The starting design is a 63-residue helical minibinder set against FliS, a flagellar export chaperone from Planctomycetota.

Target sequence: MSQFPSASRYLDASVTTASAPELHLMLLDGALRFGRQAAQLWDAPDQRSECSRLLRRAIDIAEELVASVSGRASAISKRLEEEYAFAFRQLAFAQLNRDRGSLESALRLLAIERDTWKLAVEKLRQEGDSPAGQPAPAAPAPAPFGRLAAAGGSSLSLQG

Starting design: MSIIDQLIRLYTGSPDAEVRRLRLQVKLYRAMADEDDEEYRRAYRDVLRRFYRAVARARRARR

Predicted structure:
Amino acid sequence: MSQFPSASRYLDASVTTASAPELHLMLLDGALRFGRQAAQLWDAPDQRSECSRLLRRAIDIAEELVASVSGRASAISKRLEEEYAFAFRQLAFAQLNRDRGSLESALRLLAIERDTWKLAVEKLRQEGDSPAGQPAPAAPAPAPFGRLAAAGGSSLSLQG
Amino acid sequence: MSIIDQLIRLYTGSPDAEVRRLRLQVKLYRAMADEDDEEYRRAYRDVLRRFYRAVARARRARR
Repeated sequence: MSQFPSASRYLDASVTTASAPELHLMLLDGALRFGRQAAQLWDAPDQRSECSRLLRRAIDIAEELVASVSGRASAISKRLEEEYAFAFRQLAFAQLNRDRGSLESALRLLAIERDTWKLAVEKLRQEGDSPAGQPAPAAPAPAPFGRLAAAGGSSLSLQG
Repeated sequence: MSIIDQLIRLYTGSPDAEVRRLRLQVKLYRAMADEDDEEYRRAYRDVLRRFYRAVARARRARR
């Protein structure tokens, strides 16, 4: 009766070989996916617990995005820190006050950031694409968060 | 320098770039959490091990 899990999803070569900008893009995609799923459940009273779990996952990712750019000595890092902190506060405010407007505001900002980071990742891949040979770069697959959001299990919480 | 170039250099111009990459990887695995899957738990332990080894190497290099 044992079920063999699909190891390829958790050991995906695209995640294990991804560059830091690619991993950053994957985190942005995750926050957007969880936040949009929470928005879909926002007005369903029988789904309030699931909506809150999804929103919590998006909040946790936003906190990591702040931390990933914090403490750096560049103008771009300070601007990013301010923008991700705003998204984090808007997501937290949405959860505390059940304010859909704050949720949508955070999602709009994160989507703009995701699109900008996608351009950075695409440029990095093009500069790494030598005509003579190509390493196996991270795939552009956004998929890891889709599975996690459907499962609805533990998130970035340290309770394990 | 363009905004795109500045974003690329945010992670690729740091002397601790590998530590930061592994930290992001740890956080991505946490975001994917599937506590009932042994392959997930094993992959997460491996990423954590690599991260802490990289931190230790970076600390020695600063000596």

The binder's first helix lays Ile4, Leu7, Ile8, Leu10 and Tyr11 against a largely nonpolar target surface around Ile76, Trp117 and Ala120. Its second helix runs from the target's Ala20 toward Ile61, while the third stays mostly clear. All structures and effects here come from comparing computer predictions, and none is measured. Each design is judged against the reference, the best design so far.

## Design 1: L7M and L10Q

The binder's Leu7 touches the target's Ile76, Leu80, Thr116, Trp117 and Ala120, and its Leu10 touches Arg72, Ser77 and Trp117. What happens when they become methionine and glutamine?

Result: The design comes out far behind in the prediction. Met7 loses the target's Ala120, and Gln10 loses Trp117. A polar amide may suit this greasy patch poorly, though either replacement could be responsible.

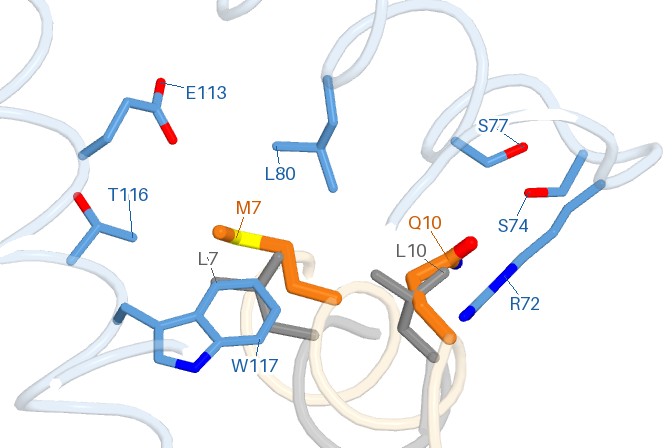
L10Q and L7M near the target's Arg72, Leu80 and Trp117, with old side chains gray, new ones orange and target residues blue. Each close-up shows one of several predicted models, with close polar atoms joined by dashes; the discussion ignores those that don't recur across predictions.

## Design 2: L10F and D34N

The binder's Leu10 lies against the target's Trp117, and its loop residue Asp34 grazes Leu148. How do phenylalanine and asparagine compare?

Result: The prediction is about level. Phe10 trades the target's Trp117 for Val69 and Ile76, while Asn34 makes no lasting contact. Position 10 seems to accept another large nonpolar group.

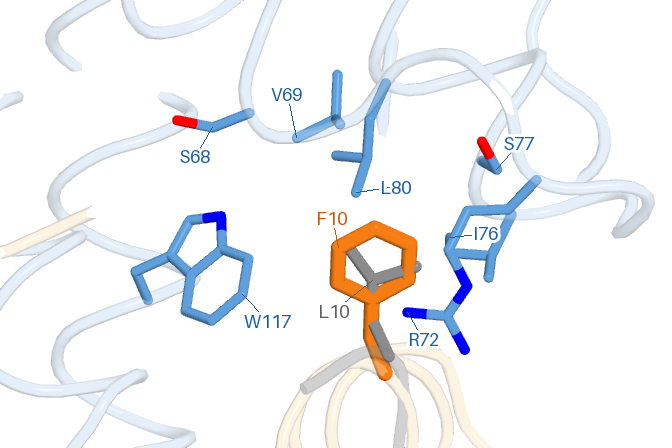
L10F among the target's Val69, Arg72, Ile76 and Trp117.

## Design 3: D34P and Y40I

The binder's Asp34 hardly meets the target, and Tyr40, in the third helix, has no steady contact. What do proline and isoleucine change?

Result: The design neither gains nor loses ground. Ile40 reaches the target's Ser8 and Leu11 and Pro34 stays clear, so new contact at this edge need not bring an advantage.

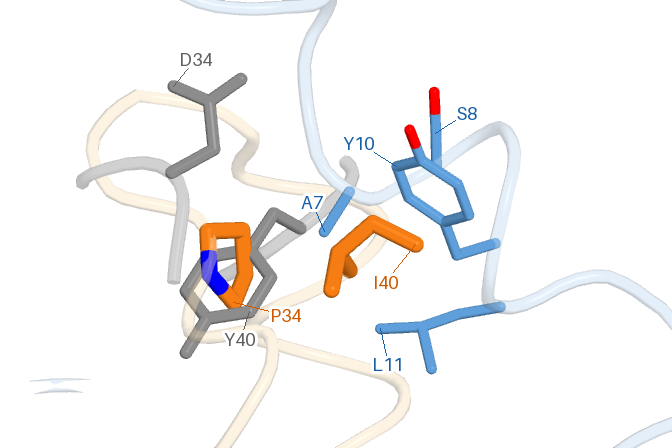
Y40I and D34P with the target's Ser8 and Leu11.

## Design 4: L10H and R21N

The binder's Leu10 sits by the target's Arg72 and Trp117, while its Arg21 hydrogen-bonds to the backbone of Ala18 and touches Ser19 and Ala20. What follows from histidine and asparagine here?

Result: This pair falls far behind, with no reliable placement on the target. Histidine is more polar than leucine, and asparagine may be too short to reach that backbone; their effects cannot be separated.

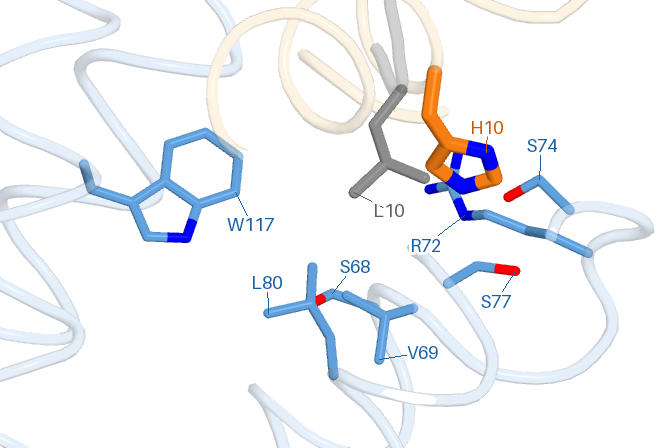
L10H, laid onto the reference pose, near the target's Arg72 and Trp117.

## Design 5: S2A and L7A

The binder's Ser2 brushes the target's Lys123, and its Leu7 nestles among Ile76, Leu80 and Trp117. How does alanine fare at both?

Result: The prediction puts it far behind and finds no dependable binding arrangement. Lost nonpolar bulk at position 7 is the likelier cause, since Ser2 is peripheral.

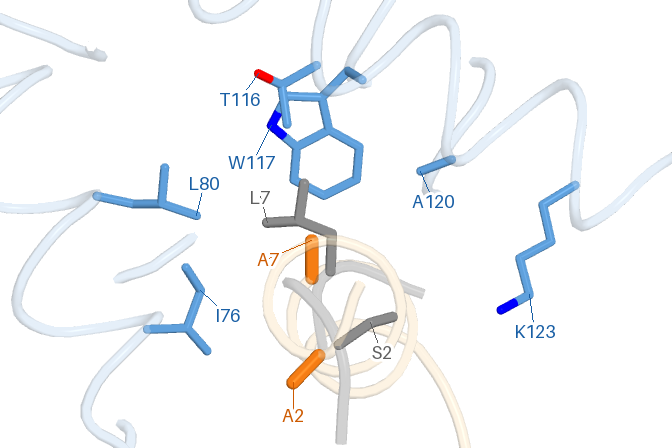
L7A and S2A with the target's Ile76, Trp117 and Lys123.

## Design 6: L10K and A43Q

The binder's Leu10 contacts the target's Arg72, Ser77 and Trp117, while Ala43 has no regular partner. What do lysine and glutamine do?

Result: The design trails by a wide margin, and its position is uncertain. Lysine would put positive charge beside the target's Arg72. Every polar replacement at position 10 has accompanied a large loss, although none stands alone.

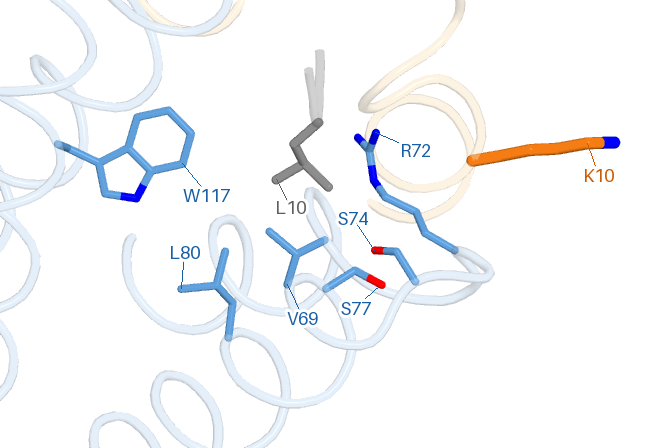
L10K, overlaid on the reference pose, beside the target's Arg72 and Trp117.

## Design 7: L7M and L28V

The binder's Leu7 touches the target's surface around Trp117, and its Leu28 touches Val15, Met26, Leu27 and Phe145. How does methionine at 7 fare alongside valine at 28?

Result: It comes out ahead in the prediction and becomes the reference, carrying both replacements forward. Met7 keeps the target's Ile76, Thr116 and Trp117 but loses Leu80 and Ala120. Val28 exchanges Phe145 for Leu23, perhaps fitting more snugly. Neither earns sole credit, but methionine's presence here points to L10Q as the trouble in design 1.

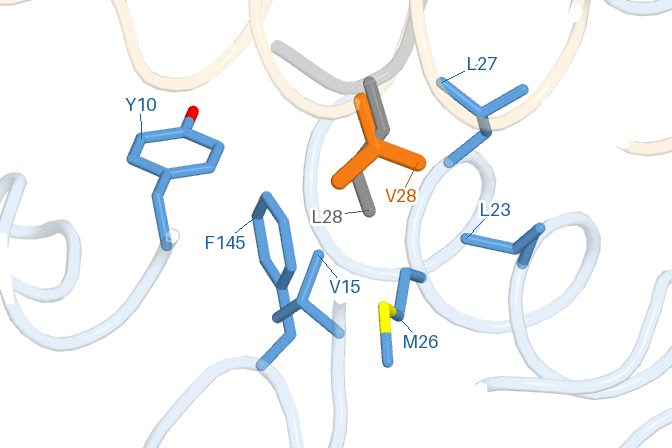
L28V among the target's Val15, Leu23, Met26 and Leu27.

## Design 8: I3T

The binder's Ile3 only skims the target's Ile76 and Arg79. Does a smaller, polar threonine matter?

Result: The prediction hardly moves. Thr3 still grazes the target's Ile76, and this fringe position appears not to need isoleucine.

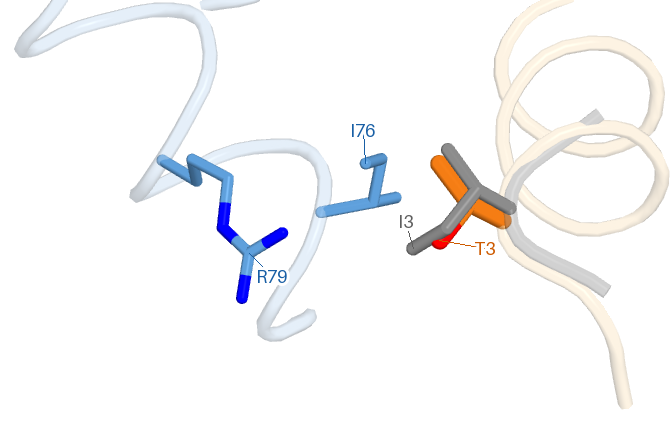
I3T beside the target's Ile76 and Arg79.

## Design 9: I3T and G13V

The binder's Ile3 lies at the fringe, and Gly13, ending the first helix, makes no steady target contact. What if threonine at 3 comes with valine at 13?

Result: The design comes out behind. Since I3T alone is neutral, G13V is the likely cause. Val13 gains no partner, so contacts do not explain the loss; the turn may need glycine's backbone freedom.

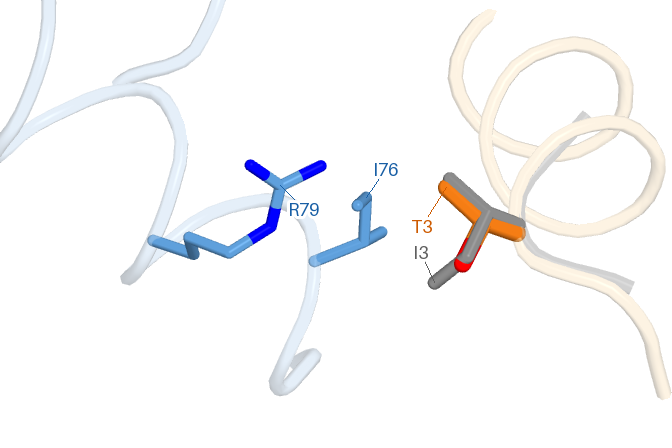
I3T with the target's Ile76 and Arg79.

## Design 10: I4Y and Y40N

The binder's Ile4 rests on the target's Thr116, Leu119, Ala120 and Lys123, while Tyr40 stays clear. How do tyrosine and asparagine perform?

Result: The prediction places them behind the reference. Tyr4 loses the target's Thr116 and Lys123, and Asn40 just brushes Ser8. The broad ring may fit less well than isoleucine, though Y40N could contribute.

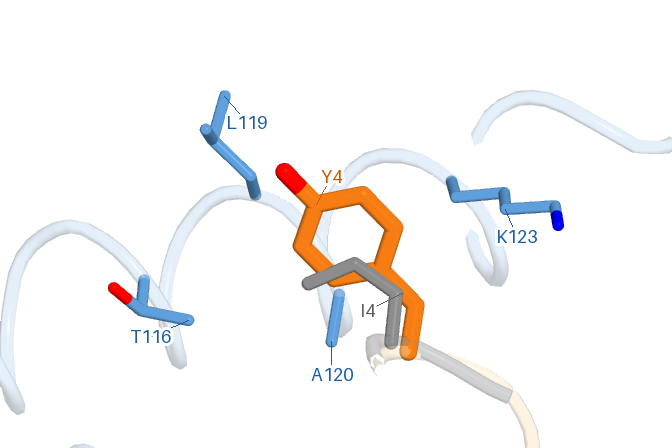
I4Y against the target's Thr116, Leu119, Ala120 and Lys123.

## Design 11: R23I

The binder's Arg23 forms a salt bridge with the target's Glu64. What is the effect of isoleucine?

Result: This single replacement lands far behind, without a trustworthy pose. Isoleucine cannot pair with a carboxylate, which suggests that the salt bridge helps position the second helix.

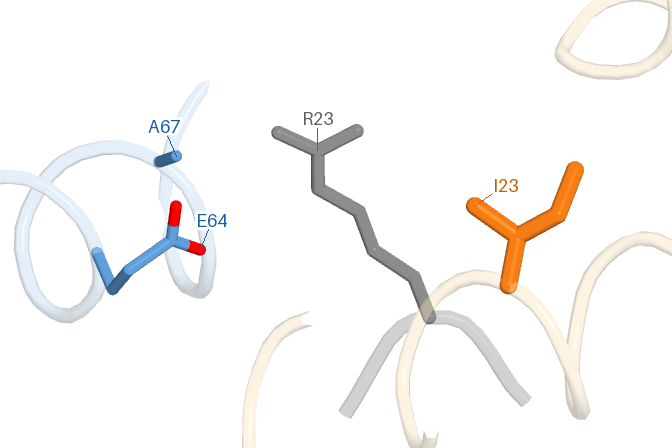
R23I near the target's Glu64 and Ala67.

## Design 12: I3T and V28A

The binder's Ile3 is peripheral, and its Val28 sits among the target's Val15, Leu23, Met26 and Leu27. What do threonine and alanine bring?

Result: The design drops far behind, and the model cannot place it with confidence. With I3T neutral alone, V28A is implicated. Alanine probably underfills a pocket that accommodates leucine or valine.

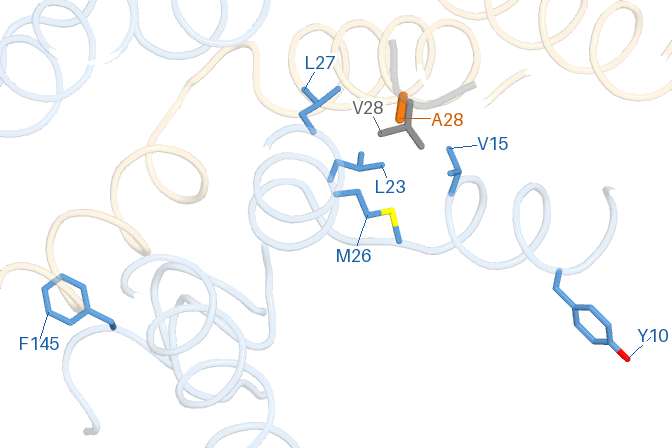
V28A among the target's Val15, Leu23, Met26 and Leu27.

## Design 13: M32L and Y40I

In the reference, the binder's Met32 touches the target's Phe145, and Tyr40 has no lasting contact. How do leucine and isoleucine compare?

Result: The pair moves ahead in the prediction, and both enter the reference. Leu32 now meets the target's Met26 and Phe34, while Ile40 lightly touches Ser8 and Asp12. Leucine's contact with nonpolar helical residues is the likelier source, as Y40I brings no gain in design 3, but it is not isolated.

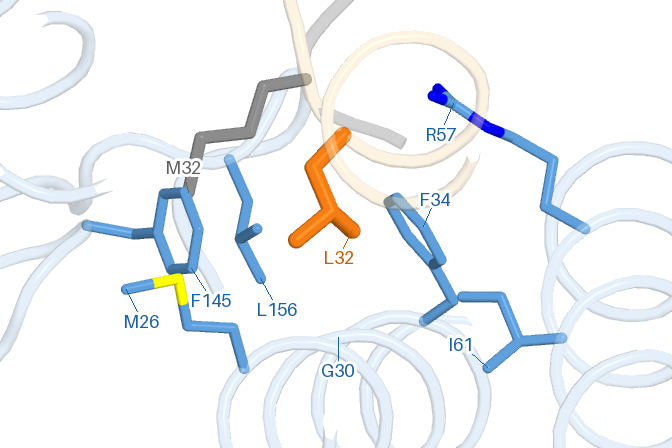
M32L near the target's Met26, Phe34 and Phe145.

## Design 14: Y11F and D34P

The binder's Tyr11 touches the target's Ala20, Pro21, His24, Ser68 and Trp117 and hydrogen-bonds to His24. Its Asp34 grazes the target's Met1. What follows from phenylalanine and proline?

Result: The design slips behind. Phe11 keeps most ring contacts but loses the target's Ser68 and the hydrogen bond, and Pro34 has no partner. The missing hydroxyl is the probable cause, since D34P also appears in the neutral design 3.

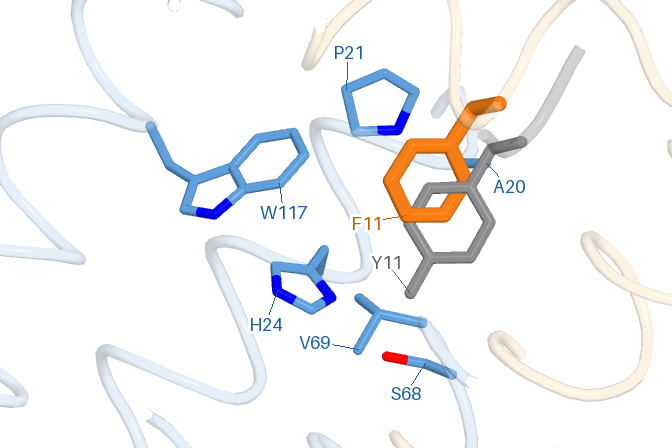
Y11F beside the target's His24, Ser68 and Trp117.

## Design 15: R21E

The binder's Arg21 hydrogen-bonds to the backbone of the target's Ala18 and touches Ala20. What does reversing its charge do?

Result: It comes out far behind in the prediction, with no settled pose. Glutamate cannot donate a hydrogen bond to a backbone carbonyl. A need for a long donor would also fit the asparagine in design 4.

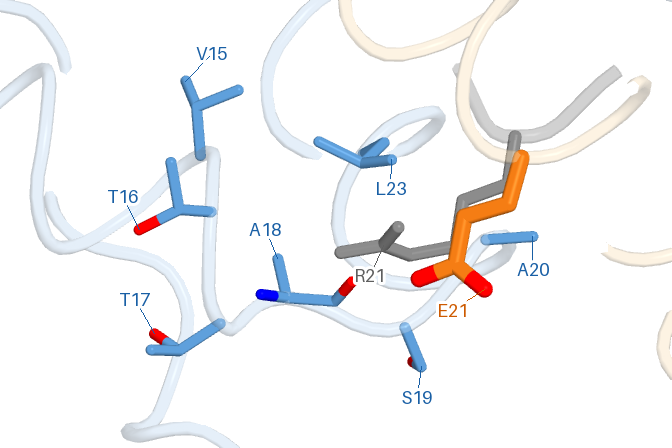
R21E by the target's Ala18, Ser19 and Ala20.

## Design 16: Q6W and L10I

The binder's Gln6 touches the target's Ile76, and its Leu10 now touches Val69, Arg72 and Ser77. How do tryptophan and isoleucine fare?

Result: They finish far behind, and the binder shifts. Trp6 spreads across the target's Val69, Ile76, Ser77, Leu80 and Trp117, while Ile10 keeps only Arg72. The salt bridge from the binder's Asp5 to the target's Lys123 disappears. Tryptophan may displace the helix, or isoleucine's branching may suit the site poorly.

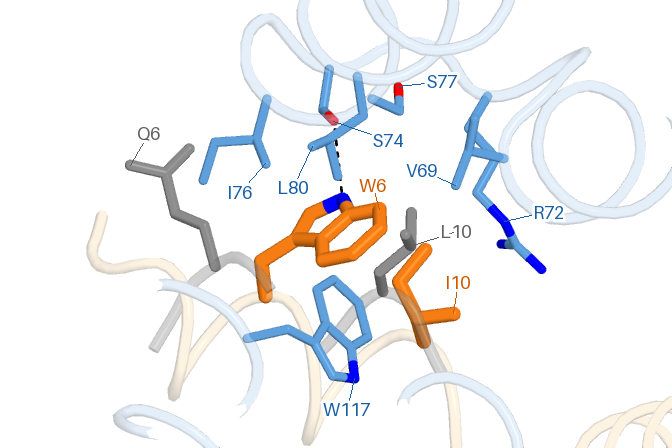
Q6W and L10I among the target's Val69, Arg72, Ile76 and Trp117.

## Design 17: A31L

The binder's Ala31 touches the target's Ile61 and makes a backbone hydrogen bond to Arg57. What does the larger leucine do?

Result: The prediction puts it ahead, and it becomes the reference. Leu31 keeps both interactions and adds the target's Asp60 and Glu64, apparently filling space that alanine leaves open. The binder's Leu32 also gains Ile61 and a backbone bond to Arg57, while losing Phe34.

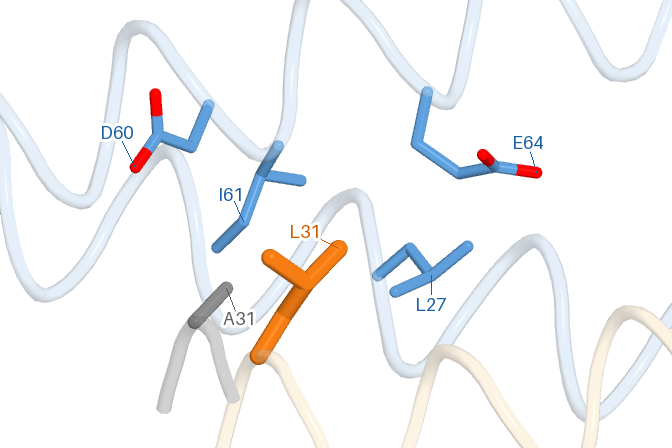
A31L against the target's Asp60, Ile61 and Glu64.

## The final design

Design 17 is the best overall, carrying L7M, L28V, A31L, M32L and Y40I. It comes out far ahead of the start, with a confidently predicted interface.

Final sequence: MSIIDQMIRLYTGSPDAEVRRLRLQVKVYRLLADEDDEEIRRAYRDVLRRFYRAVARARRARR

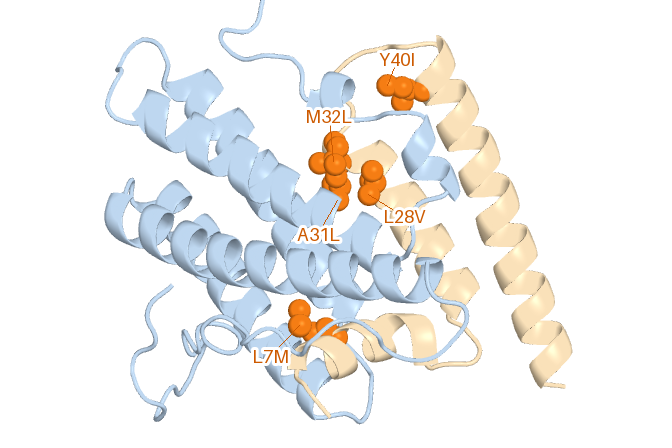
The whole final complex, with the target pale blue, the binder pale orange and side chains that differ from the start as orange spheres.

## What this target wants

On the binder's first helix, the predictions favor nonpolar side chains against the target's surface around Ile76, Trp117 and Ala120: isoleucine at 4, methionine or leucine at 7, and leucine or phenylalanine at 10. They also favor Tyr11, whose hydroxyl reaches the target's His24, and Gly13 at the turn.

On the second helix, they favor Arg21 toward the target's Ala18 backbone and Arg23 toward Glu64. Valine at 28 and leucines at 31 and 32 cover the target's surface from Val15 and Met26 to Ile61. Binder positions 3, 34 and 40 appear more tolerant.

The clearest things to avoid are giving up either arginine and shrinking position 28 to alanine. Paired replacements also argue, less firmly, against alanine at 7, polar residues or isoleucine at 10, bulky rings at 4 or 6, phenylalanine at 11 and valine at 13.